# Fitting a minibinder to Immunity protein 63, swap by swap

A tyrosine in a loop near the target's N terminus is the landmark of this site, its ring lying against two aliphatic side chains from the binder. The target is the Immunity protein 63 domain-containing protein of Sphingobacterium spiritivorum, and the binder is a helical minibinder of 67 residues. All structures and binding effects described here come from computation rather than measurement.

Target sequence: MTAKEFVKNINETQISQDYLKKNYSEGFVRDVIIESNIPTLSKPFVEHGNEILNLVLNYDLSKFRVVNLNFDKDLFKDNNSIFFGWNVVNDRLGFYTDNGEVFTYYIYGDSITHYCAPNDSIFLDLLFELHKFHNNRIYDIDNQQAESLKKTFMIYINAYFGNNKKYVDFYASVIGYEEEDEL

Starting binder: SRLRRLVNRLYRLINQAAFVERVGLEIGPEHHHGHRTHREIAEELLEELIEEIKEAIREIKEEIRNS

Here is the predicted structure of the unmutated complex.
């Protein structure tokens, strides 16, 4: 999806505030509301030729979060990559400028941890699926559906990528899905 | 590889622990299972996940040493 479609979908996909206030602490309710919304544009949209750039450079993502994924206000560029975010272990989210392939990067070991998507548009599609998954986990107040929600999400991810397993482990990691070891 | 599988498992455990810490610990006190609040259950689960994370790190170190 485009950056504009992503922002629209995020802002239209709200957890019920009444549900949150009934079941969670006041601090958490405030945090979820802030983290689940992207402020509207205060100035004209600028096309950057990449939908991740269109998202990060046009919109204020400083308080926005998808699961444990965060977005930088200031981009970092090297010769062939742009880094736009980070996760709970401080791995960097980045993409290759020549093809738009998205990955996570372990700075201290100078290595790719996971490949996330073949391009920017697909990454935004699946980022929205992660957002919906996380909302469903919040609605599961008793945590009784954790295994089922994770399994259903991974069935979707595996069907989405088909025989291409390159990107699957990133999503399994983000949702905390335990898979059996294969030899 | 085995090392890749171990690293993937470590990251899965860390993300599970992060969910429990950020969401599970914030469930209101009126929610309980039997005599225990959901917060108490989440605290116990977080402790278990931390021990699994420590074990996963030990397994990764052993794999690196043997490779």
């Amino acid at each position: 999806m485009t950056a504009k479609e992503f922002v629209k979908n995020i802002n239209e996909t709200q957890i019920s505030q009444d549900y949150l206030k009934k079941n969670y602490s006041e601090g958490f309710v405030r945090d979820v509301i802030i983290e689940s919304n992207i402020p509207t544009l205060s100035k004209p949209f600028v096309e950057h030729g990449n939908e991740i750039l269109n998202l990060v450079l046009n919109y204020d993502l400083s308080k926005f979060r998808v699961v444990n994924l965060n977005f930088d206000k200031d981009l970092f560029k090297d010769n062939n990559s742009i880094f736009f975010g980070w996760n709970v272990v401080n791995d960097r989210l980045g993409f290759y400028t020549d093809n738009g392939e998205v990955f996570t990067y372990y700075i201290y070991g100078d290595s790719i941890t996971h490949y996330c998507a073949p391009n920017d548009s697909i990454f935004l599609d699946l980022l929205f699926e992660l957002h919906k998954f996380h909302n469903n986990r919040i609605y599961d107040i008793d945590n009784q559906q954790a295994e089922s929600l994770k399994k259903t999400f991974m069935i979707y991810i595996n069907a989405y990528f088909g025989n291409n397993k390159k990107y699957v482990d990133f999503y399994a990691s983000v949702i905390g899905y335990e898979e059996e070891d294969e030899l | 590889s085995r090392l890749r599988r171990l690293v993937n498992r470590l990251y899965r455990l860390i993300n599970q622990a992060a969910f429990v810490e950020r969401v599970g610990l914030e469930i209101g006190p009126e929610h309980h299972h039997g005599h225990r609040t959901h917060r108490e259950i989440a605290e116990e689960l977080l402790e278990e996940l931390i021990e699994e994370i420590k074990e996963a790190i030990r397994e990764i170190k052993e794999e690196i040493r043997n490779s």

The binder's first helix makes most of the contacts, reaching from the target's Asp91 and His114 across to that tyrosine, Tyr24. The following loop and one residue of the second helix meet the target around Asn23, Ile141 and Asp142. Every swap is in the binder, and each mutant is compared with the parent sequence, meaning the best design up to that point.

## A56V

Ala56 sits in the binder's second helix and has no lasting contact with the target. With valine there, predicted binding is unchanged. The larger side chain does not engage the target either, which probably explains the indifference. The parent sequence keeps alanine.

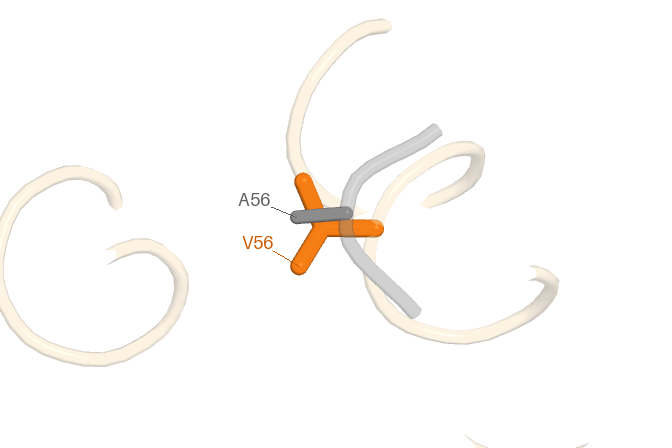
A56V is shown with the old side chain in gray and the new one in orange; target residues, blue in the close-ups, are too distant to appear here. These views use one predicted model apiece and draw its polar contacts as dashes; the text goes by what most predictions agree on, which may be fewer bonds.

## R12E

Arg12, in the first helix, forms salt bridges with the target's Asp169 and Glu179. It also lies along Ala172, Ser173, Gly176 and Tyr177, and hydrogen bonds to the Tyr177 backbone.

The glutamate mutant is predicted to bind more weakly. Glu12 touches only the target's Tyr177 and Glu178, with both salt bridges and the backbone bond gone. A shorter, negative side chain is probably a poor match for this acidic stretch, and Arg12 stays.

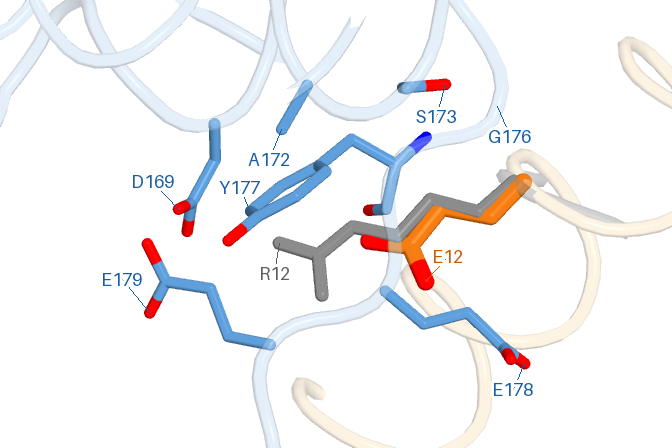
R12E is shown among the target's Asp169, Ala172, Ser173 and Gly176 through Glu179.

## R22E

Further along the first helix, Arg22 hydrogen bonds to the target's Asn68 while sitting close to another positive charge, the target's Arg65. This swap reverses the binder's charge there.

Predicted binding is reduced. Glu22 does form a salt bridge with Arg65, but it gives up the bond to Asn68. That bond, or arginine's long reach, may be worth more than the new charge pair. The swap is dropped.

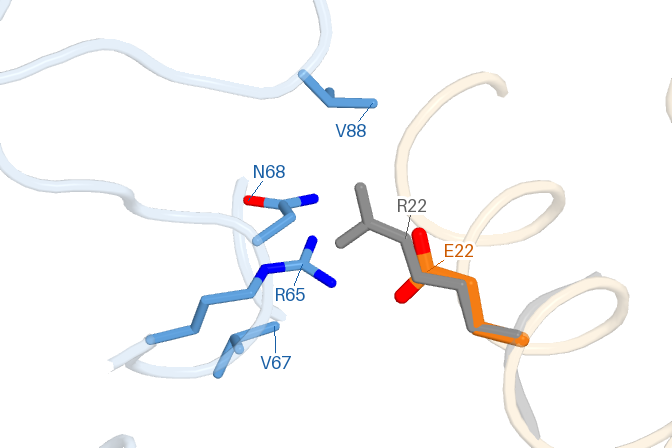
R22E is shown beside the target's Arg65, Val67, Asn68 and Val88.

## V23Y and I27Y

Val23, in the first helix, rests against the target's Tyr24 and Phe28. Ile27, in the binder's loop, touches the target's Tyr24 and Ile141. Both become tyrosine.

This mutant is expected to be a much weaker binder. Tyr23 leaves the target's Tyr24 for Phe28, His134 and Ile138, hydrogen bonding to His134. Tyr27 retains the old partners and adds a bond to the Ile141 backbone.

Neighboring contacts shift too. The binder's Arg22 trades Asn68 for Phe28 and Glu35, and its Glu26 loses a backbone bond to the target's Ser25. Two large rings may be more than this patch can accommodate, though their effects cannot be separated. Neither is kept.

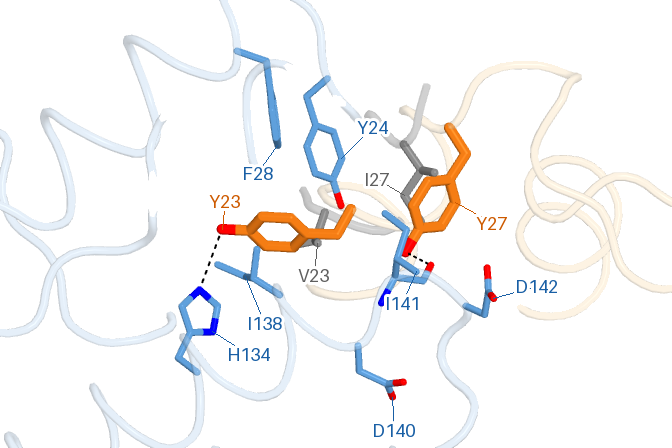
V23Y and I27Y are shown with the target's Tyr24, Phe28, His134, Ile138 and Ile141.

## V23Q

Here Val23 alone is changed, placing glutamine where valine meets the target's Tyr24 and Phe28. The result is far inferior by the score.

Gln23 still touches both rings and even hydrogen bonds to Tyr24, while the binder's Arg22 again leaves Asn68 for the target's Glu35. Glutamine and tyrosine are both longer and more polar than valine, so the likely preference is for a compact, nonpolar side chain. Valine remains.

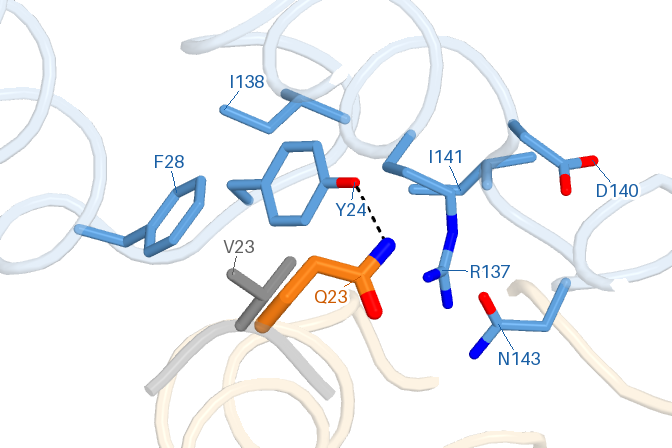
V23Q is shown near the target's Tyr24, Phe28, Arg137, Ile138 and Ile141.

## Y11H and N15L

These positions are one turn apart in the first helix. Tyr11 covers the target's Val89, Asp91, Thr113 and His114 and hydrogen bonds to Asp91. Asn15 lies against the target's Ser173 and Val174, bonding to Asn68 and to both the side chain and backbone of Ser173.

With histidine and leucine in their places, predicted binding is sharply reduced. The mutant cannot be placed reliably on the target, so there are no new contacts to interpret. Histidine has less reach than tyrosine and leucine's side chain cannot hydrogen bond; either or both could be responsible. The parent sequence is retained.

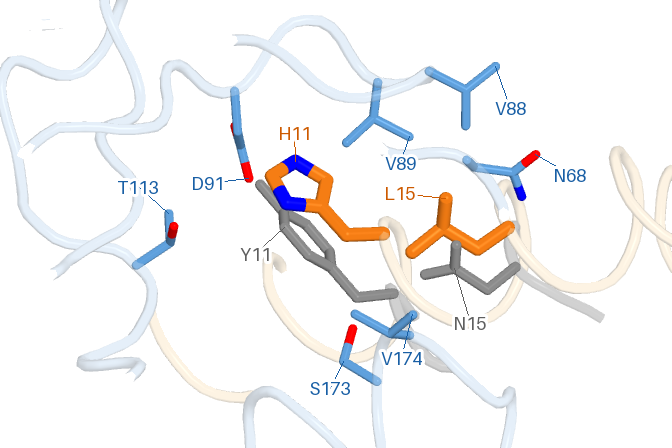
Y11H and N15L are shown with the target's Asn68, Val89, Asp91, Thr113, Ser173 and Val174.

## Q16E and E30Q

Gln16, in the first helix, touches the target's Gly176 and hydrogen bonds to its backbone and to Glu178. Glu30, in the loop, only grazes the target's Lys22 and Asn23. Together the swaps move a negative charge from loop to helix.

The mutant is predicted to bind more tightly. Glu16 forms salt bridges with the target's Arg137 and Lys150, and Gln30 hydrogen bonds to the Lys22 backbone. The binder's Arg22 also gains contacts with the target's Glu35 and the Val67 backbone.

A carboxylate between two basic residues is an appealing explanation, but neither swap is tested alone. Both enter the parent sequence.

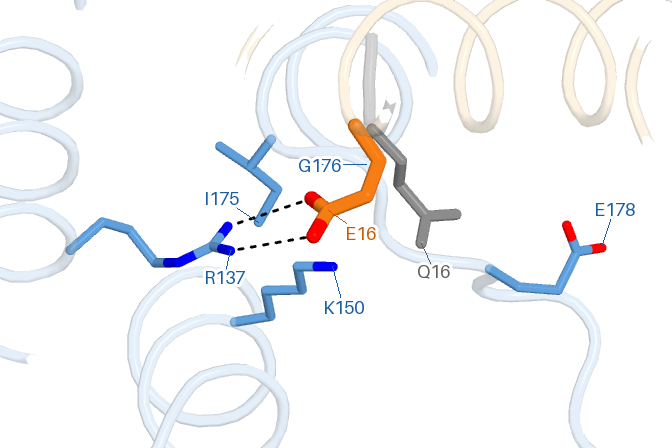
Q16E is shown with the target's Arg137, Lys150, Ile175, Gly176 and Glu178.

## I27M

Methionine replaces the loop's Ile27, which lies against the target's Tyr24 and Ile141. The mutant is inferior by the score.

Met27 touches the same two residues, and the binder's Arg9 picks up a salt bridge with the target's Glu178, so the contacts do not explain the loss. Perhaps isoleucine's stiffer, branched shape fits more snugly. It stays.

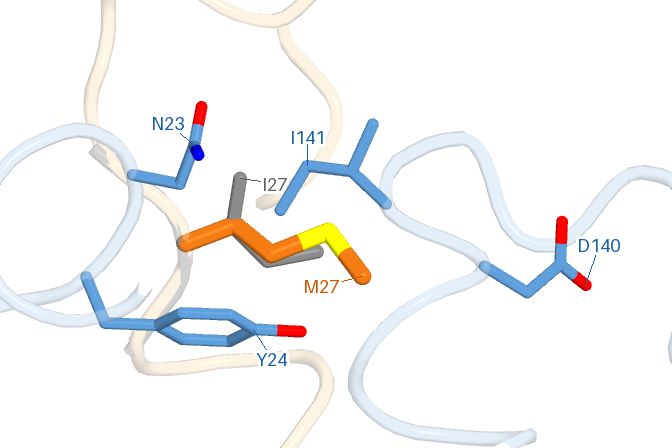
I27M is shown beside the target's Asn23, Tyr24, Asp140 and Ile141.

## N15M and G28I

Asn15 supplies hydrogen bonds to the target's Asn68 and Ser173, while the loop's Gly28 makes a backbone-to-backbone bond with the target's Asn23. Both receive hydrophobic side chains, and the mutant is predicted to bind far more weakly.

Met15 touches the target's Asn68, Val88 and Val89 without any of asparagine's bonds, and the binder's Asn8 loses its hold on His114 and Asp169. Ile28 preserves the backbone bond and adds contact with Asn23 and Tyr24. The disruption appears to center on position 15, although the pairing prevents a firm assignment. Both swaps are discarded.

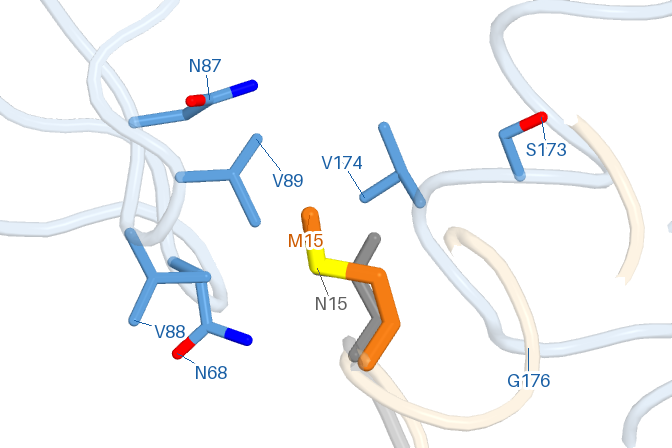
N15M is shown among the target's Asn68, Val88, Val89, Ser173 and Val174.

## G28M

Gly28 meets the target's Asn23 through its backbone alone, and this swap gives it a long, flexible side chain. Predicted binding is essentially unchanged.

Met28 maintains the bond and leans against the target's Asn23 and Tyr24. There seems to be room for a side chain here but little reward for adding one, and glycine is retained.

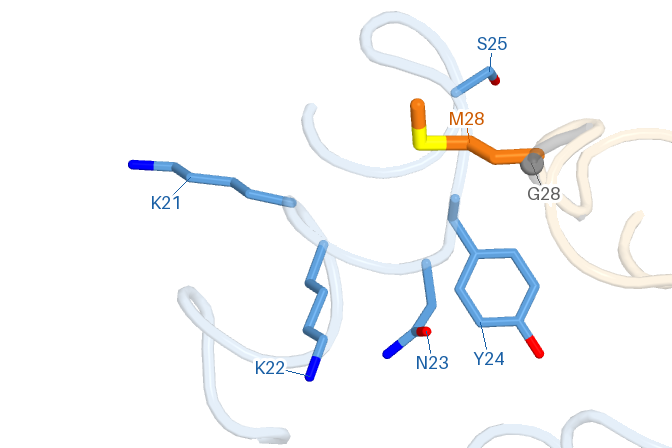
G28M is shown alongside the target's Lys21 through Ser25.

## G28K and Q30H

In the parent sequence's loop, Gly28 bonds to the backbone of the target's Asn23, and Gln30 to that of Lys22. With lysine and histidine substituted, the mutant is about level by the score.

Lys28 keeps the Asn23 bond, adds one to the target's Lys21 backbone, and touches Lys22 through Tyr24. His30 merely brushes Lys22. The gains and losses may cancel, or both positions may simply be tolerant. Neither swap is carried forward.

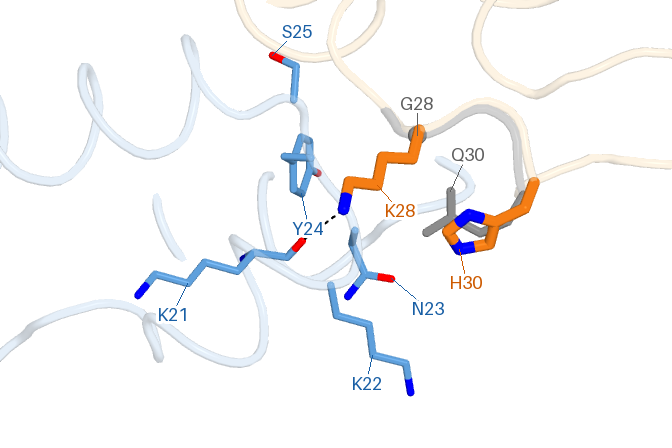
G28K and Q30H are shown next to the target's Lys21 through Ser25.

## N15M and R22Q

This mutant changes both binder residues that hydrogen bond to the target's Asn68. Asn15 also bonds to Ser173, while Arg22 in this parent sequence reaches the target's Glu35, Arg65 and the Val67 backbone.

A much weaker binder is expected. Met15 rests on the target's Val88, Ser173 and Val174 without hydrogen bonding, and Gln22 retains only the Asn68 bond. The binder's Asn8 again loses its bond to His114, and Tyr11 loses packing against Asp91.

All three mutants lacking Asn15 fare very poorly, which suggests that its small amide helps seat the helix. Each carries a second swap, however, so this remains an inference. The parent sequence stands.

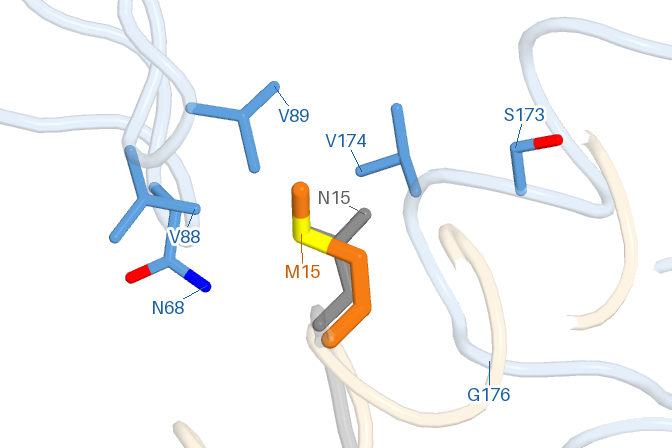
N15M is shown with the target's Asn68, Val88, Val89, Ser173, Val174 and Gly176.

## H38L

His38, in the second helix, lies against the target's Asp142. Changing it to leucine gives a mutant whose predicted binding is improved.

Leu38 still touches Asp142 and now reaches the target's Ile141, which the binder's Ile27 and His31 also contact. It plausibly enlarges a small hydrophobic cluster around that isoleucine. The swap joins the parent sequence.

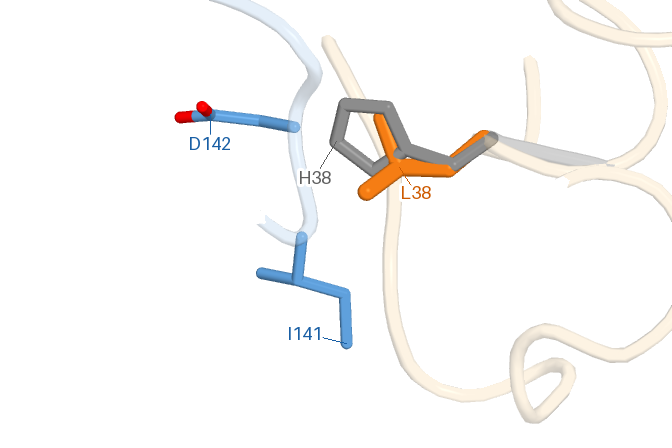
H38L is shown beside the target's Ile141 and Asp142.

## R22E alongside Glu16, Gln30 and Leu38

In the updated parent sequence, Arg22 still bonds to the target's Asn68 and sits near Arg65. Swapping it for glutamate in this background, the mutant is predicted to bind much more weakly.

The modelled complex is too uncertain to yield contacts. The direction agrees with the earlier R22E mutant, suggesting that one neighboring like charge is a poor guide to what this position needs. Arg22 is kept.

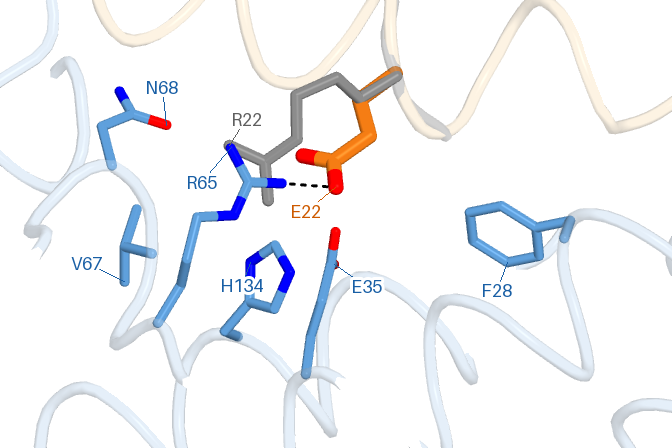
R22E is shown with the target's Phe28, Glu35, Arg65, Val67, Asn68 and His134.

## R4T

Arg4, near the start of the first helix, makes no persistent contact with the target. The threonine mutant is expected to bind about as well as the parent sequence. Thr4 makes no lasting contact either, so the position probably contributes little to the interface, and arginine stays.

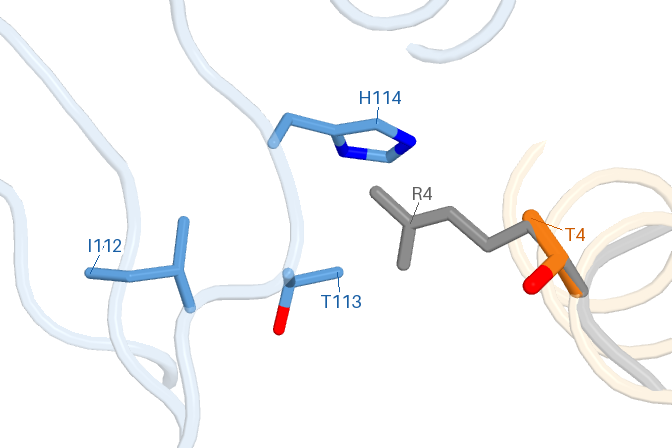
R4T is shown near the target's Ile112, Thr113 and His114.

## What this target wants from a binder

The best design carries Q16E, E30Q and H38L. It is predicted to bind more tightly than the starting binder, and its interface is modelled with confidence.

Final binder: SRLRRLVNRLYRLINEAAFVERVGLEIGPQHHHGHRTLREIAEELLEELIEEIKEAIREIKEEIRNS

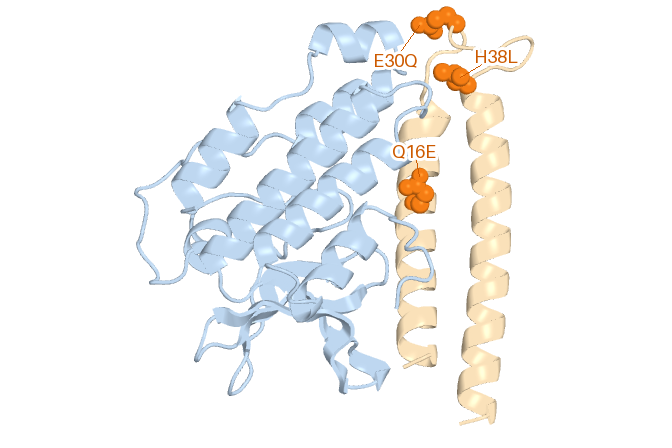
The final complex is shown with the target in pale blue, the binder in pale orange and the side chains that differ from the start as orange spheres.

Along the first helix, the predictions favor keeping Tyr11 against the target's Asp91 and Asn15 bonded to Asn68 and Ser173, though both are tested only in double mutants. They prefer arginine to glutamate at position 12, along the target's Ala172 to Tyr177, even though its initial salt bridges are absent from the final model. The same preference holds at position 22, beside Asn68. Glutamate is favored at position 16, facing Arg137 and Lys150, at least when accompanied by Gln30.

Around the target's Tyr24, Phe28 and Ile141, the predictions favor branched aliphatic side chains: Val23, Ile27 and Leu38. The binder's Asn8, Arg9, Ile14, Phe19, Glu26 and His31 also contribute contacts, but their preferences are untested. Positions 4, 28 and 56 appear tolerant.

The changes to avoid, by these predictions, are acids at 12 or 22, hydrophobic replacements for Asn15, longer polar side chains at 23, and methionine at 27. A new hydrogen bond or salt bridge is not enough to justify a swap here, since several mutants gain one and are still expected to be weaker binders.